# Editing a minibinder against an HK97 gp10 family phage protein

The target is a phage protein of the HK97 gp10 family, or possibly one domain of it. The binding site combines an exposed strand with the largely hydrophobic faces of neighbouring helices.

Target sequence: MRLEISAGDDVLKRFGNRLAAAAERAPTAMARALNHESDKARTQIKRSLAQITGIKPSMISVGFSTRRATASNLTYEFRQRGSETNLNLFRARQGARGVSAAPWNVRRVFPGTFMVPAYGNKVYERSGDKRFPLSPLYGPNLAREIVKGEPRAAFEAIPLRLAARVAHELDFMGL

The starting design is a 66-residue minibinder: MFFVIAVLSVKDGGEPKAIVRIMPEEEVERILEKYLSNKDEDMDEEDRQLVKEALKKYLEYLKKKQ

Predicted complex (target, then binder):
């Protein structure tokens, strides 16, 4: 974004004062714009991940951590924790024939599987005829899904909206 | 002039990380100059992805100017 100056000695002096004020306040406006557009995208990402995977929105939110931009550090960052998603995250319920869960938002029964309270109600199955070791069951991988499709598109939309948002923030400040 | 650099990546089997950064043109030029001149072998993958994205945006900008 670039500020322009036009002709006239009096006009240049008035613009000079406004340009100095804008330059002083520009980092704050950029941080506000960055946080605004990135927060919106992060919310869209969480929502689309929930729809795609079948994981409860609250469980998706628990895995997100965010560092917002400041005037002195114009970087917005978020991470999604936990690439392994045990089947219990997909609205799992213990049934007589196996665990019922909705990975990919399609409910089905997983025969011969069970939830283990001692392991946080995670879903397991036995390997063949052996009692142990137990084999954990997983649903859709969040790390794989966030980098493509709707979640990725929401992220990629951020740069497209920032210039207009910065201008809006400067205008809101009276600049 | 300012550039918006946006990177969404997953480290080797790890957690996905998203970064959106506003960088003045002078910063982009300094980073590219260092990258082309000395090639920082200690640069971690996160920073390498930022440099790659910055380079793409800057080259696109130069192509528009001819």
């Amino acid at each position: 974004m670039r500020l322009e100056i036009s002709a006239g000695d009096d006009v240049l002096k008035r613009f000079g004062n406004r340009l100095a004020a804008a330059a002083e306040r520009a980092p704050t406006a950029m941080a506000r714009a960055l946080n605004h557009e990135s927060d919106k995208a992060r919310t869209q990402i969480k929502r689309s991940l929930a729809q795609i995977t079948g994981i409860k929105p609250s469980m998706i939110s628990v895995g997100f951590s965010t560092r917002r931009a400041t005037a002195s550090n114009l970087t917005y960052e978020f991470r999604q924790r936990g690439s392994e998603t045990n089947l219990n995250l997909f609205r799992a319920r213990q049934g007589a024939r196996g665990v019922s869960a909705a990975p990919w938002n399609v409910r089905r029964v997983f025969p011969g599987t069970f939830m283990v309270p001692a392991y946080g109600n995670k879903v397991y199955e036995r390997s063949g005829d052996k009692r142990f070791p137990l084999s954990p069951l997983y649903g859709p991988n969040l790390a794989r899904e966030i980098v493509k499709g709707e979640p990725r598109a929401a992220f990629e939309a951020i740069p497209l909206r920032l210039a207009a948002r910065v201008a809006h923030e400067l205008d809101f400040m009276g600049l | 002039m300012f550039f918006v650099i946006a990177v969404l990546s997953v480290k080797d089997g790890g957690e996905p990380k998203a970064i959106v950064r506003i960088m003045p043109e002078e910063e982009v030029e300094r980073i590219l100059e260092k990258y082309l001149s000395n090639k920082d072998e200690d640069m971690d993958e996160e920073d390498r992805q930022l440099v790659k994205e910055a380079l793409k945006k800057y080259l696109e900008y130069l192509k528009k100017k001819q």

Its first strand lies against a target helix, while its second pairs with the target strand running from Thr75 to Arg81. Each mutant edits the running best, initially this design, and is compared with it. All structures and outcomes here are computed predictions, untested by experiment.

## 1. What do Val10Leu and Arg21His do together?

Predicted binding is greatly reduced. In the starting design, Val10 on the binder's first strand touches target Ala143, and Arg21 on the second rests against target Thr75. The mutant has no reliable placement on the target, so the loss cannot be traced to either edit. Both are dropped.

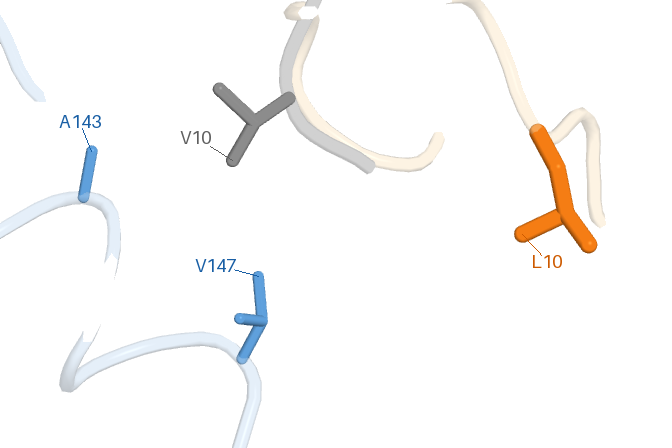
Val10Leu laid onto the earlier pose near target Ala143 and Val147, with the old side chain gray, the new one orange and target residues blue. Dashes in these pictures mark polar contacts in a single prediction; the text counts only contacts that most of the models share.

## 2. How does the binder respond to Val4Phe and Val20Ile?

Predicted binding is essentially unchanged. On the first strand, Phe4 keeps valine's contacts with target Pro159 and Leu162 and also reaches Ala163. On the second, Ile20 stays against target Leu34, Phe155 and Ile158 and adds side-chain packing with Tyr76. With a shift in pose, the larger hydrophobic residues seem to fit without bringing a net gain. Neither is kept.

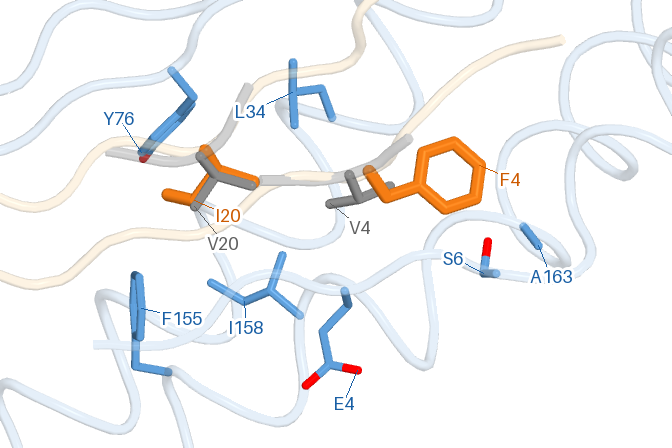
Val4Phe and Val20Ile with target Leu34, Tyr76, Phe155, Ile158 and Ala163.

## 3. What happens with Ala18Gly?

This edit sharply reduces predicted binding. Binder Ala18, on the second strand, makes a backbone hydrogen bond with target Phe78 and packs against Phe78 and Phe155. With glycine, the model cannot settle on a complex. Losing the methyl group probably leaves a gap between the rings, and glycine's flexibility may also weaken the strand. Alanine stays.

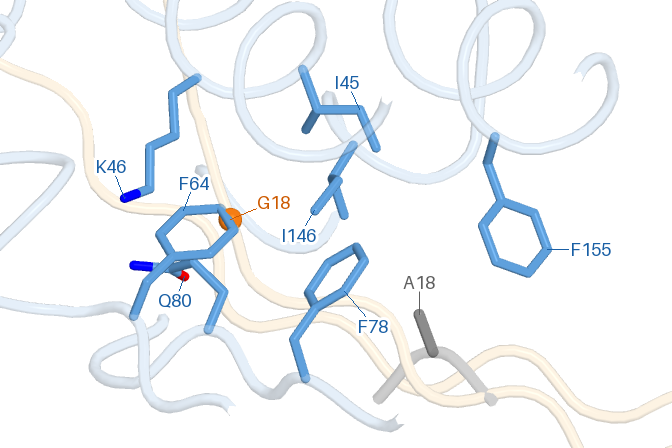
Ala18Gly laid onto the earlier pose, with target Ile45, Phe78, Ile146 and Phe155.

## 4. What is the effect of Ile22Val?

Predicted binding is reduced by a wide margin. Binder Ile22, further along the second strand, sits among target Met30, Leu34, Leu74 and Leu162. Valine retains the packing and backbone hydrogen bond with Leu74 but loses the other partners, and the pose moves. Although only one carbon smaller, it appears too short for this hydrophobic pocket, and it is rejected.

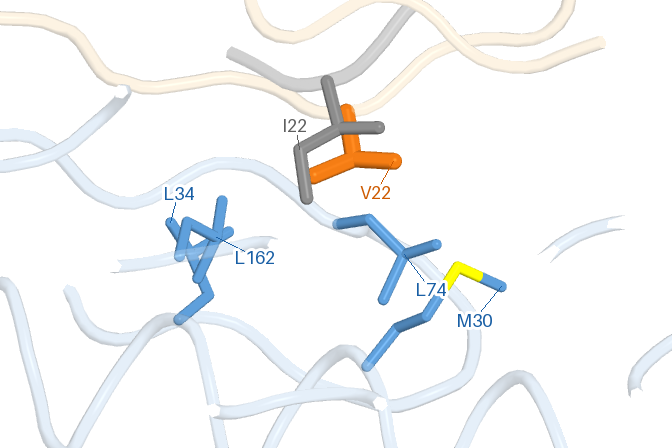
Ile22Val with target Met30, Leu34, Leu74 and Leu162.

## 5. How do Glu15Gly and Val20Ala fare?

The pair leaves predicted binding much reduced, and no dependable pose emerges. Binder Glu15 lies against target Arg81, while Val20 nestles among target Leu34, Phe155 and Ile158. Trimming both could remove packing and loosen the second strand, though their shares cannot be separated here. The running best stands.

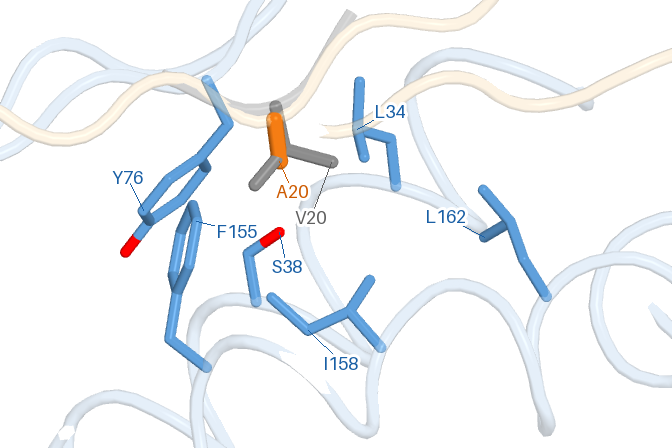
Val20Ala with target Leu34, Tyr76, Phe155 and Ile158.

## 6. What comes of Val4Leu with Ala6Trp?

A large reduction in predicted binding follows. Both positions are on the first strand, where Val4 meets target Pro159 and Leu162, and Ala6 meets Phe155 and Pro159. Tryptophan may be too bulky for the space that alanine occupies, but with two edits and no trustworthy pose, that remains a guess. Both are discarded.

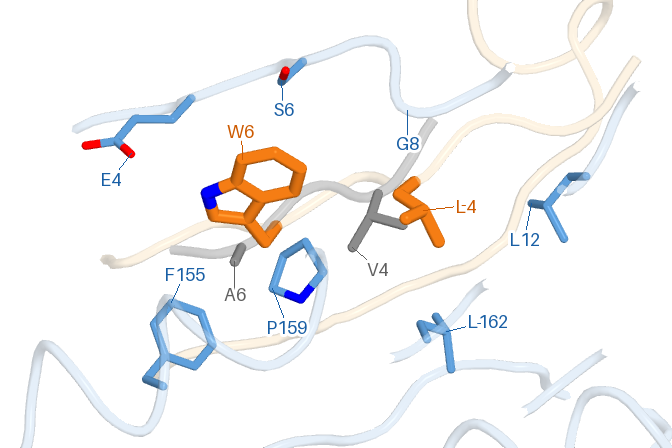
Val4Leu and Ala6Trp with target Phe155, Pro159 and Leu162.

## 7. Where do Val10Trp and Lys17Arg lead?

They leave predicted binding about the same. Binder Trp10 trades target Ala143 for Arg2, Glu4 and Val147. The pose shifts, and the first strand forms backbone hydrogen bonds with target Arg2, Glu4 and Ser6.

On the second strand, Arg17 preserves both lysine's salt bridge to target Glu77 and its positive charge beside target Arg79. The new contacts bring no overall advantage, and the edits are set aside.

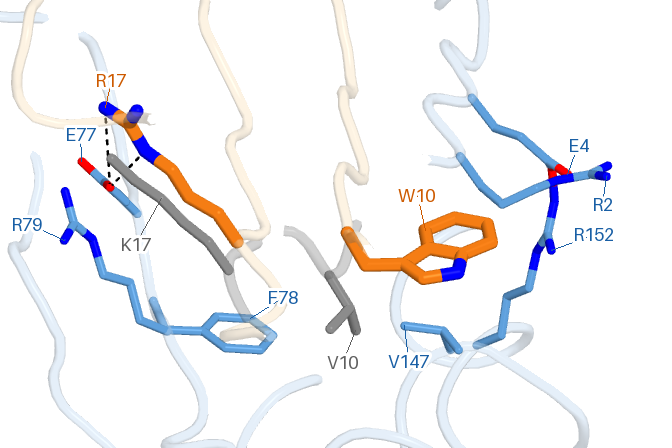
Val10Trp and Lys17Arg with target Arg2, Glu4, Glu77, Arg79 and Val147.

## 8. What about Val7Thr with Ala18Gly?

Predicted binding is again heavily reduced, with no credible pose. Binder Val7, on the first strand, only grazes target Phe155, whereas Ala18 is tucked against Phe78 and Phe155. Because Ala18Gly causes a similar loss alone, it is probably enough to explain this one. The starting design remains the running best.

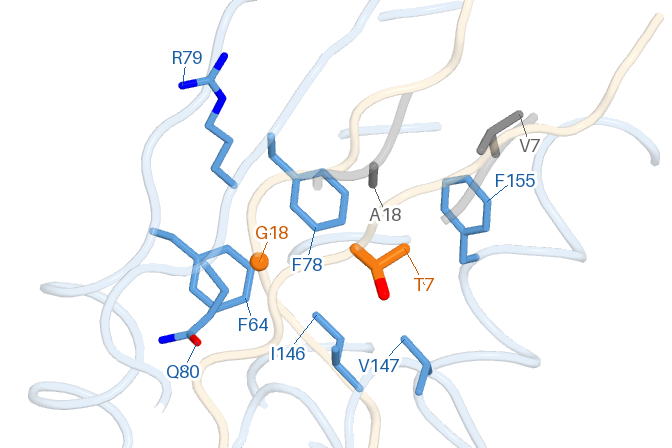
Val7Thr and Ala18Gly laid onto the earlier pose, with target Phe78, Ile146 and Phe155.

## 9. What about Val7Thr with Pro16Gly?

Predicted binding is improved, and this mutant becomes the running best. Thr7, like valine, just brushes target Phe155. On the second strand, Gly16 gives up proline's packing against target Gln80, Ala143 and Ile146 but keeps the backbone hydrogen bond with Gln80.

Nearby, binder Gly14 gains a backbone hydrogen bond with target Gly82, and Val10 reaches target Val147, while Lys17 loses its salt bridge to target Glu77. Removing the rigid proline may let the strands pair further, although neither edit is tested alone.

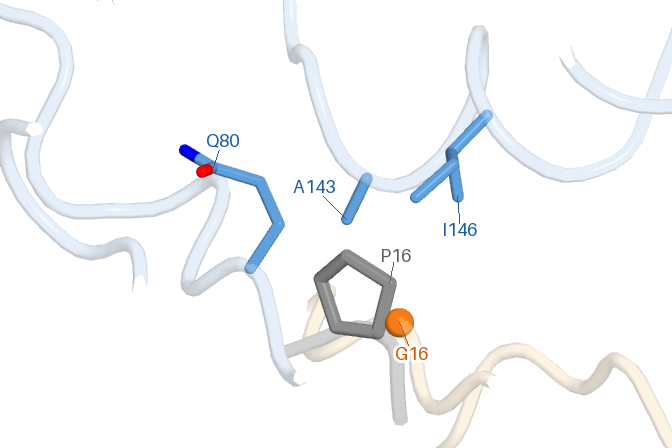
Pro16Gly with target Gln80, Ala143 and Ile146.

## 10. How does the binder take Val4Leu and Ile22Gln?

Predicted binding is severely reduced, and the binder's position becomes uncertain. In the running best, Val4 touches target Ile5, Pro159 and Leu162, and Ile22 fills the pocket around target Met30 and Leu74. A polar amide is a plausible misfit there, but Val4Leu could also contribute, since both mutants carrying it fare poorly. Neither edit is retained.

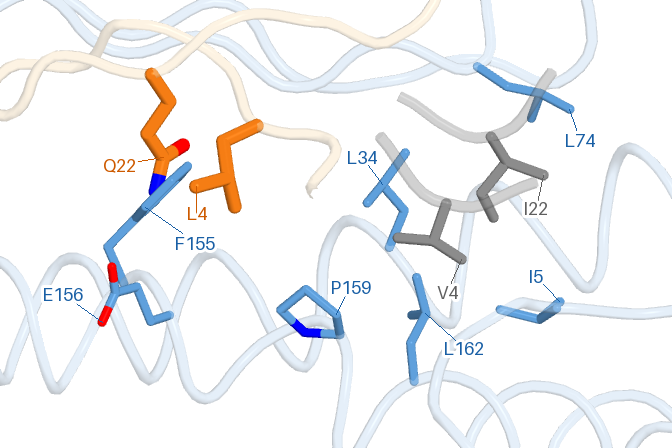
Val4Leu and Ile22Gln laid onto the earlier pose, with target Ile5, Leu34, Leu74, Pro159 and Leu162.

## 11. What follows from Met1Trp and Phe3Tyr?

The result is strongly reduced predicted binding. At the binder's tip, Met1 touches target Glu4 and makes a backbone hydrogen bond with target Arg2; tryptophan meets target Leu12 instead. Binder Phe3 only skims target Glu4, and tyrosine has no consistent partner. The pose shifts, bringing binder Phe2 onto target Phe15. These peripheral changes do not readily explain so large a loss, and both edits are dropped.

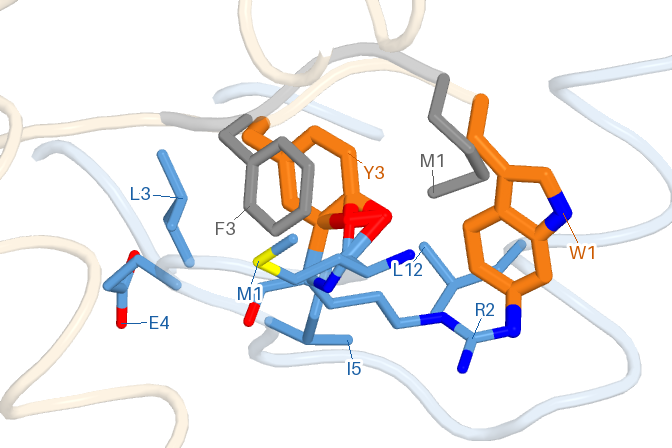
Met1Trp and Phe3Tyr with target Arg2, Glu4 and Leu12.

## 12. What does Lys17Val do?

This single edit improves predicted binding and is carried forward. Having lost its salt bridge, binder Lys17 holds a positive charge next to target Arg79 with little compensation. Valine keeps the packing without the charge, and its branched side chain suits a strand.

Binder Glu46, in the second helix, now forms a salt bridge with Arg79, although binder Lys11 also comes close to that arginine. Relief of repulsion at position 17 probably helps, consistent with the lack of gain in the Lys17Arg mutant.

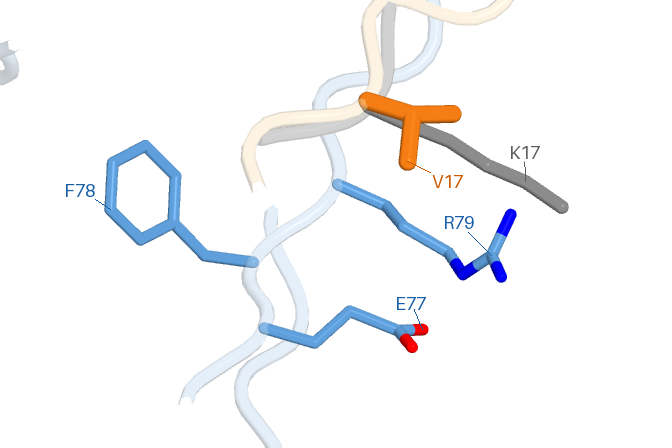
Lys17Val with target Glu77, Phe78 and Arg79.

## 13. What is the outcome of Ile19Val?

Predicted binding is effectively unchanged. Either side chain at this second-strand position rests against target Glu77. The extra carbon seems to matter little here, unlike at position 22, where it reaches into a hydrophobic pocket. The running best keeps isoleucine.

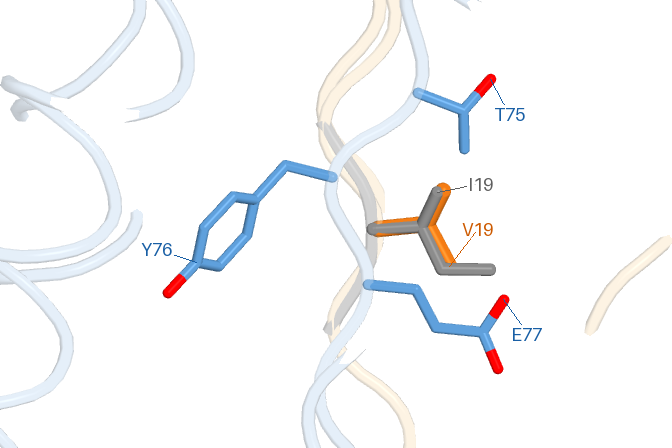
Ile19Val with target Thr75, Tyr76 and Glu77.

## 14. How do Phe3Met and Glu15Tyr turn out?

Together they reduce predicted binding. Binder position 3 has no lasting target contact with either side chain. Binder Glu15, however, now forms a salt bridge with target Arg79, which tyrosine gives up as it lies against Arg81 instead. Binder Val17 picks up target Glu77. The lost charge pair is the likelier cause, though an effect of Phe3Met cannot be excluded. Neither edit is kept.

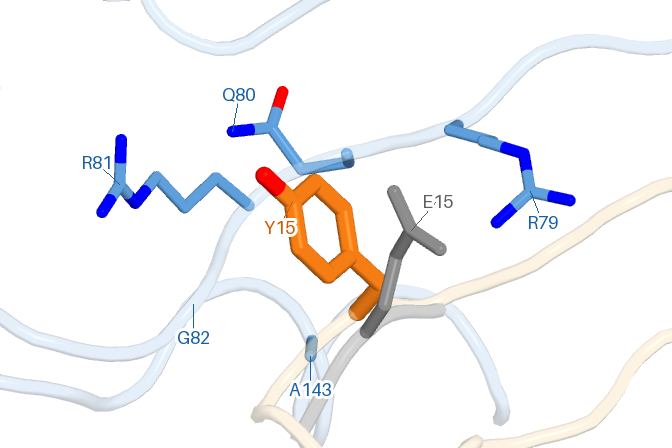
Glu15Tyr with target Arg79, Gln80 and Arg81.

## 15. What does Val20Ala do alone?

Predicted binding is reduced. Binder Ala20 maintains the backbone hydrogen bond with target Tyr76 and still touches Phe155, but falls short of Leu34 and Ile158. Strand pairing survives, so the cost probably lies in the underfilled hydrophobic space beside it. Valine remains.

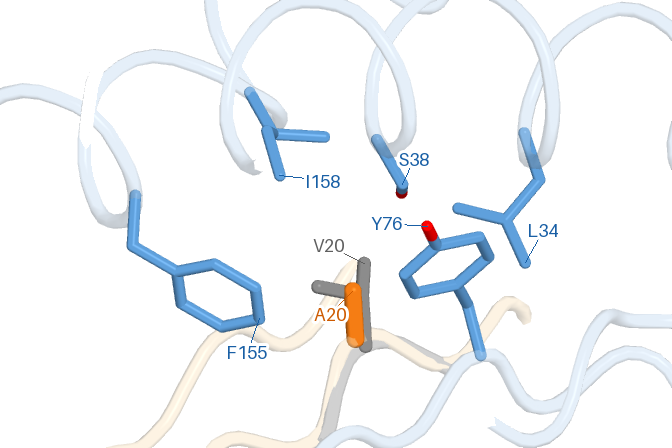
Val20Ala with target Leu34, Ser38, Tyr76, Phe155 and Ile158.

## 16. What happens with Val4Tyr and Ala18Met?

Predicted binding is improved, and both edits join the running best. Binder Tyr4 adds target Ala163 to its contacts with Pro159 and Leu162. Met18 preserves alanine's backbone hydrogen bond and its packing against target Phe78 and Phe155, then extends to Ile45 and Ile146. Its flexible hydrophobic side chain seems to fill room that alanine leaves empty, though this mutant cannot divide the credit.

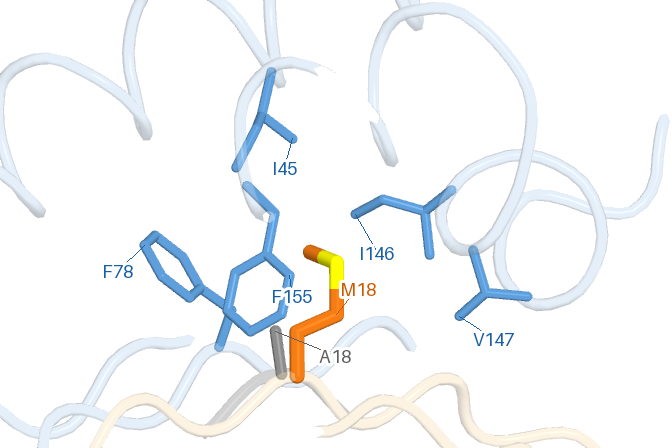
Ala18Met with target Ile45, Phe78, Ile146 and Phe155.

## 17. How do Tyr4Val and Val20Ile compare?

They leave predicted binding roughly unchanged. Binder Val4 loses target Ala163 and Ala6 loses target Pro159, while Ile20 adds Pro159 to valine's partners. This hints that Met18 matters more than Tyr4 in the previous gain, although Ile20 could be offsetting the loss of tyrosine. The edits are not adopted.

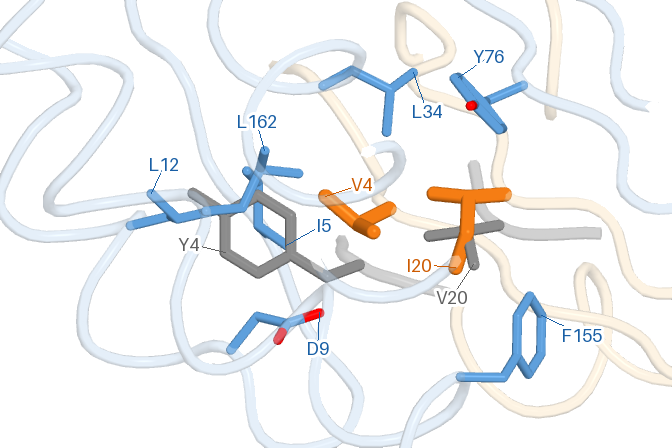
Tyr4Val and Val20Ile with target Leu34, Tyr76, Phe155 and Leu162.

## The overall best design

Mutant 16 is the best, carrying Val4Tyr, Val7Thr, Pro16Gly, Lys17Val and Ala18Met. Its predicted binding is greatly improved over the start, and its interface is modelled with confidence.

Final sequence: MFFYIATLSVKDGGEGVMIVRIMPEEEVERILEKYLSNKDEDMDEEDRQLVKEALKKYLEYLKKKQ

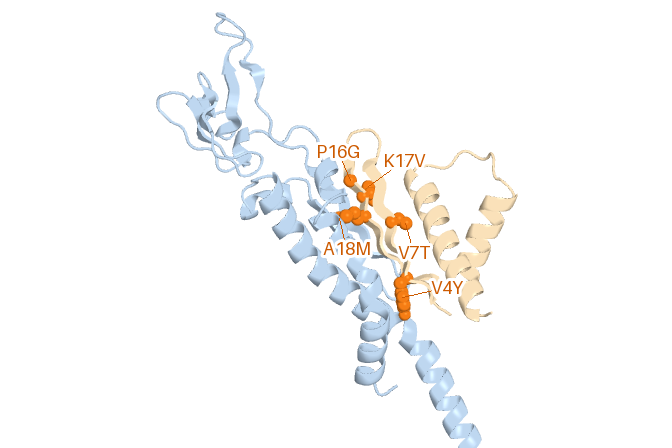
The whole final complex, with the target pale blue, the binder pale orange and side chains that differ from the start as orange spheres.

## What this target wants

The predictions favor a binder strand that pairs with the target backbone at Leu74, Tyr76, Phe78, Gln80 and Gly82 and points hydrophobic side chains toward the helices. The best-supported choices are methionine at binder position 18, valine or isoleucine at 20, and isoleucine at 22. On the first strand, Phe2, Ala6, Leu8 and Val10 extend the hydrophobic surface, and position 4 accepts valine or an aromatic ring.

Around target Arg79, the predictions favor an uncharged valine at binder position 17 and acidic partners at 15 and 46. Glycine at 16, introduced alongside Thr7, accompanies longer strand pairing.

They disfavor glycine at 18, alanine at 20, valine at 22 and an uncompensated positive charge at 17. Leucine at 4, tryptophan at 6, glutamine at 22 and bulkier residues at the binder's tip also warrant caution, though each appears only in paired edits.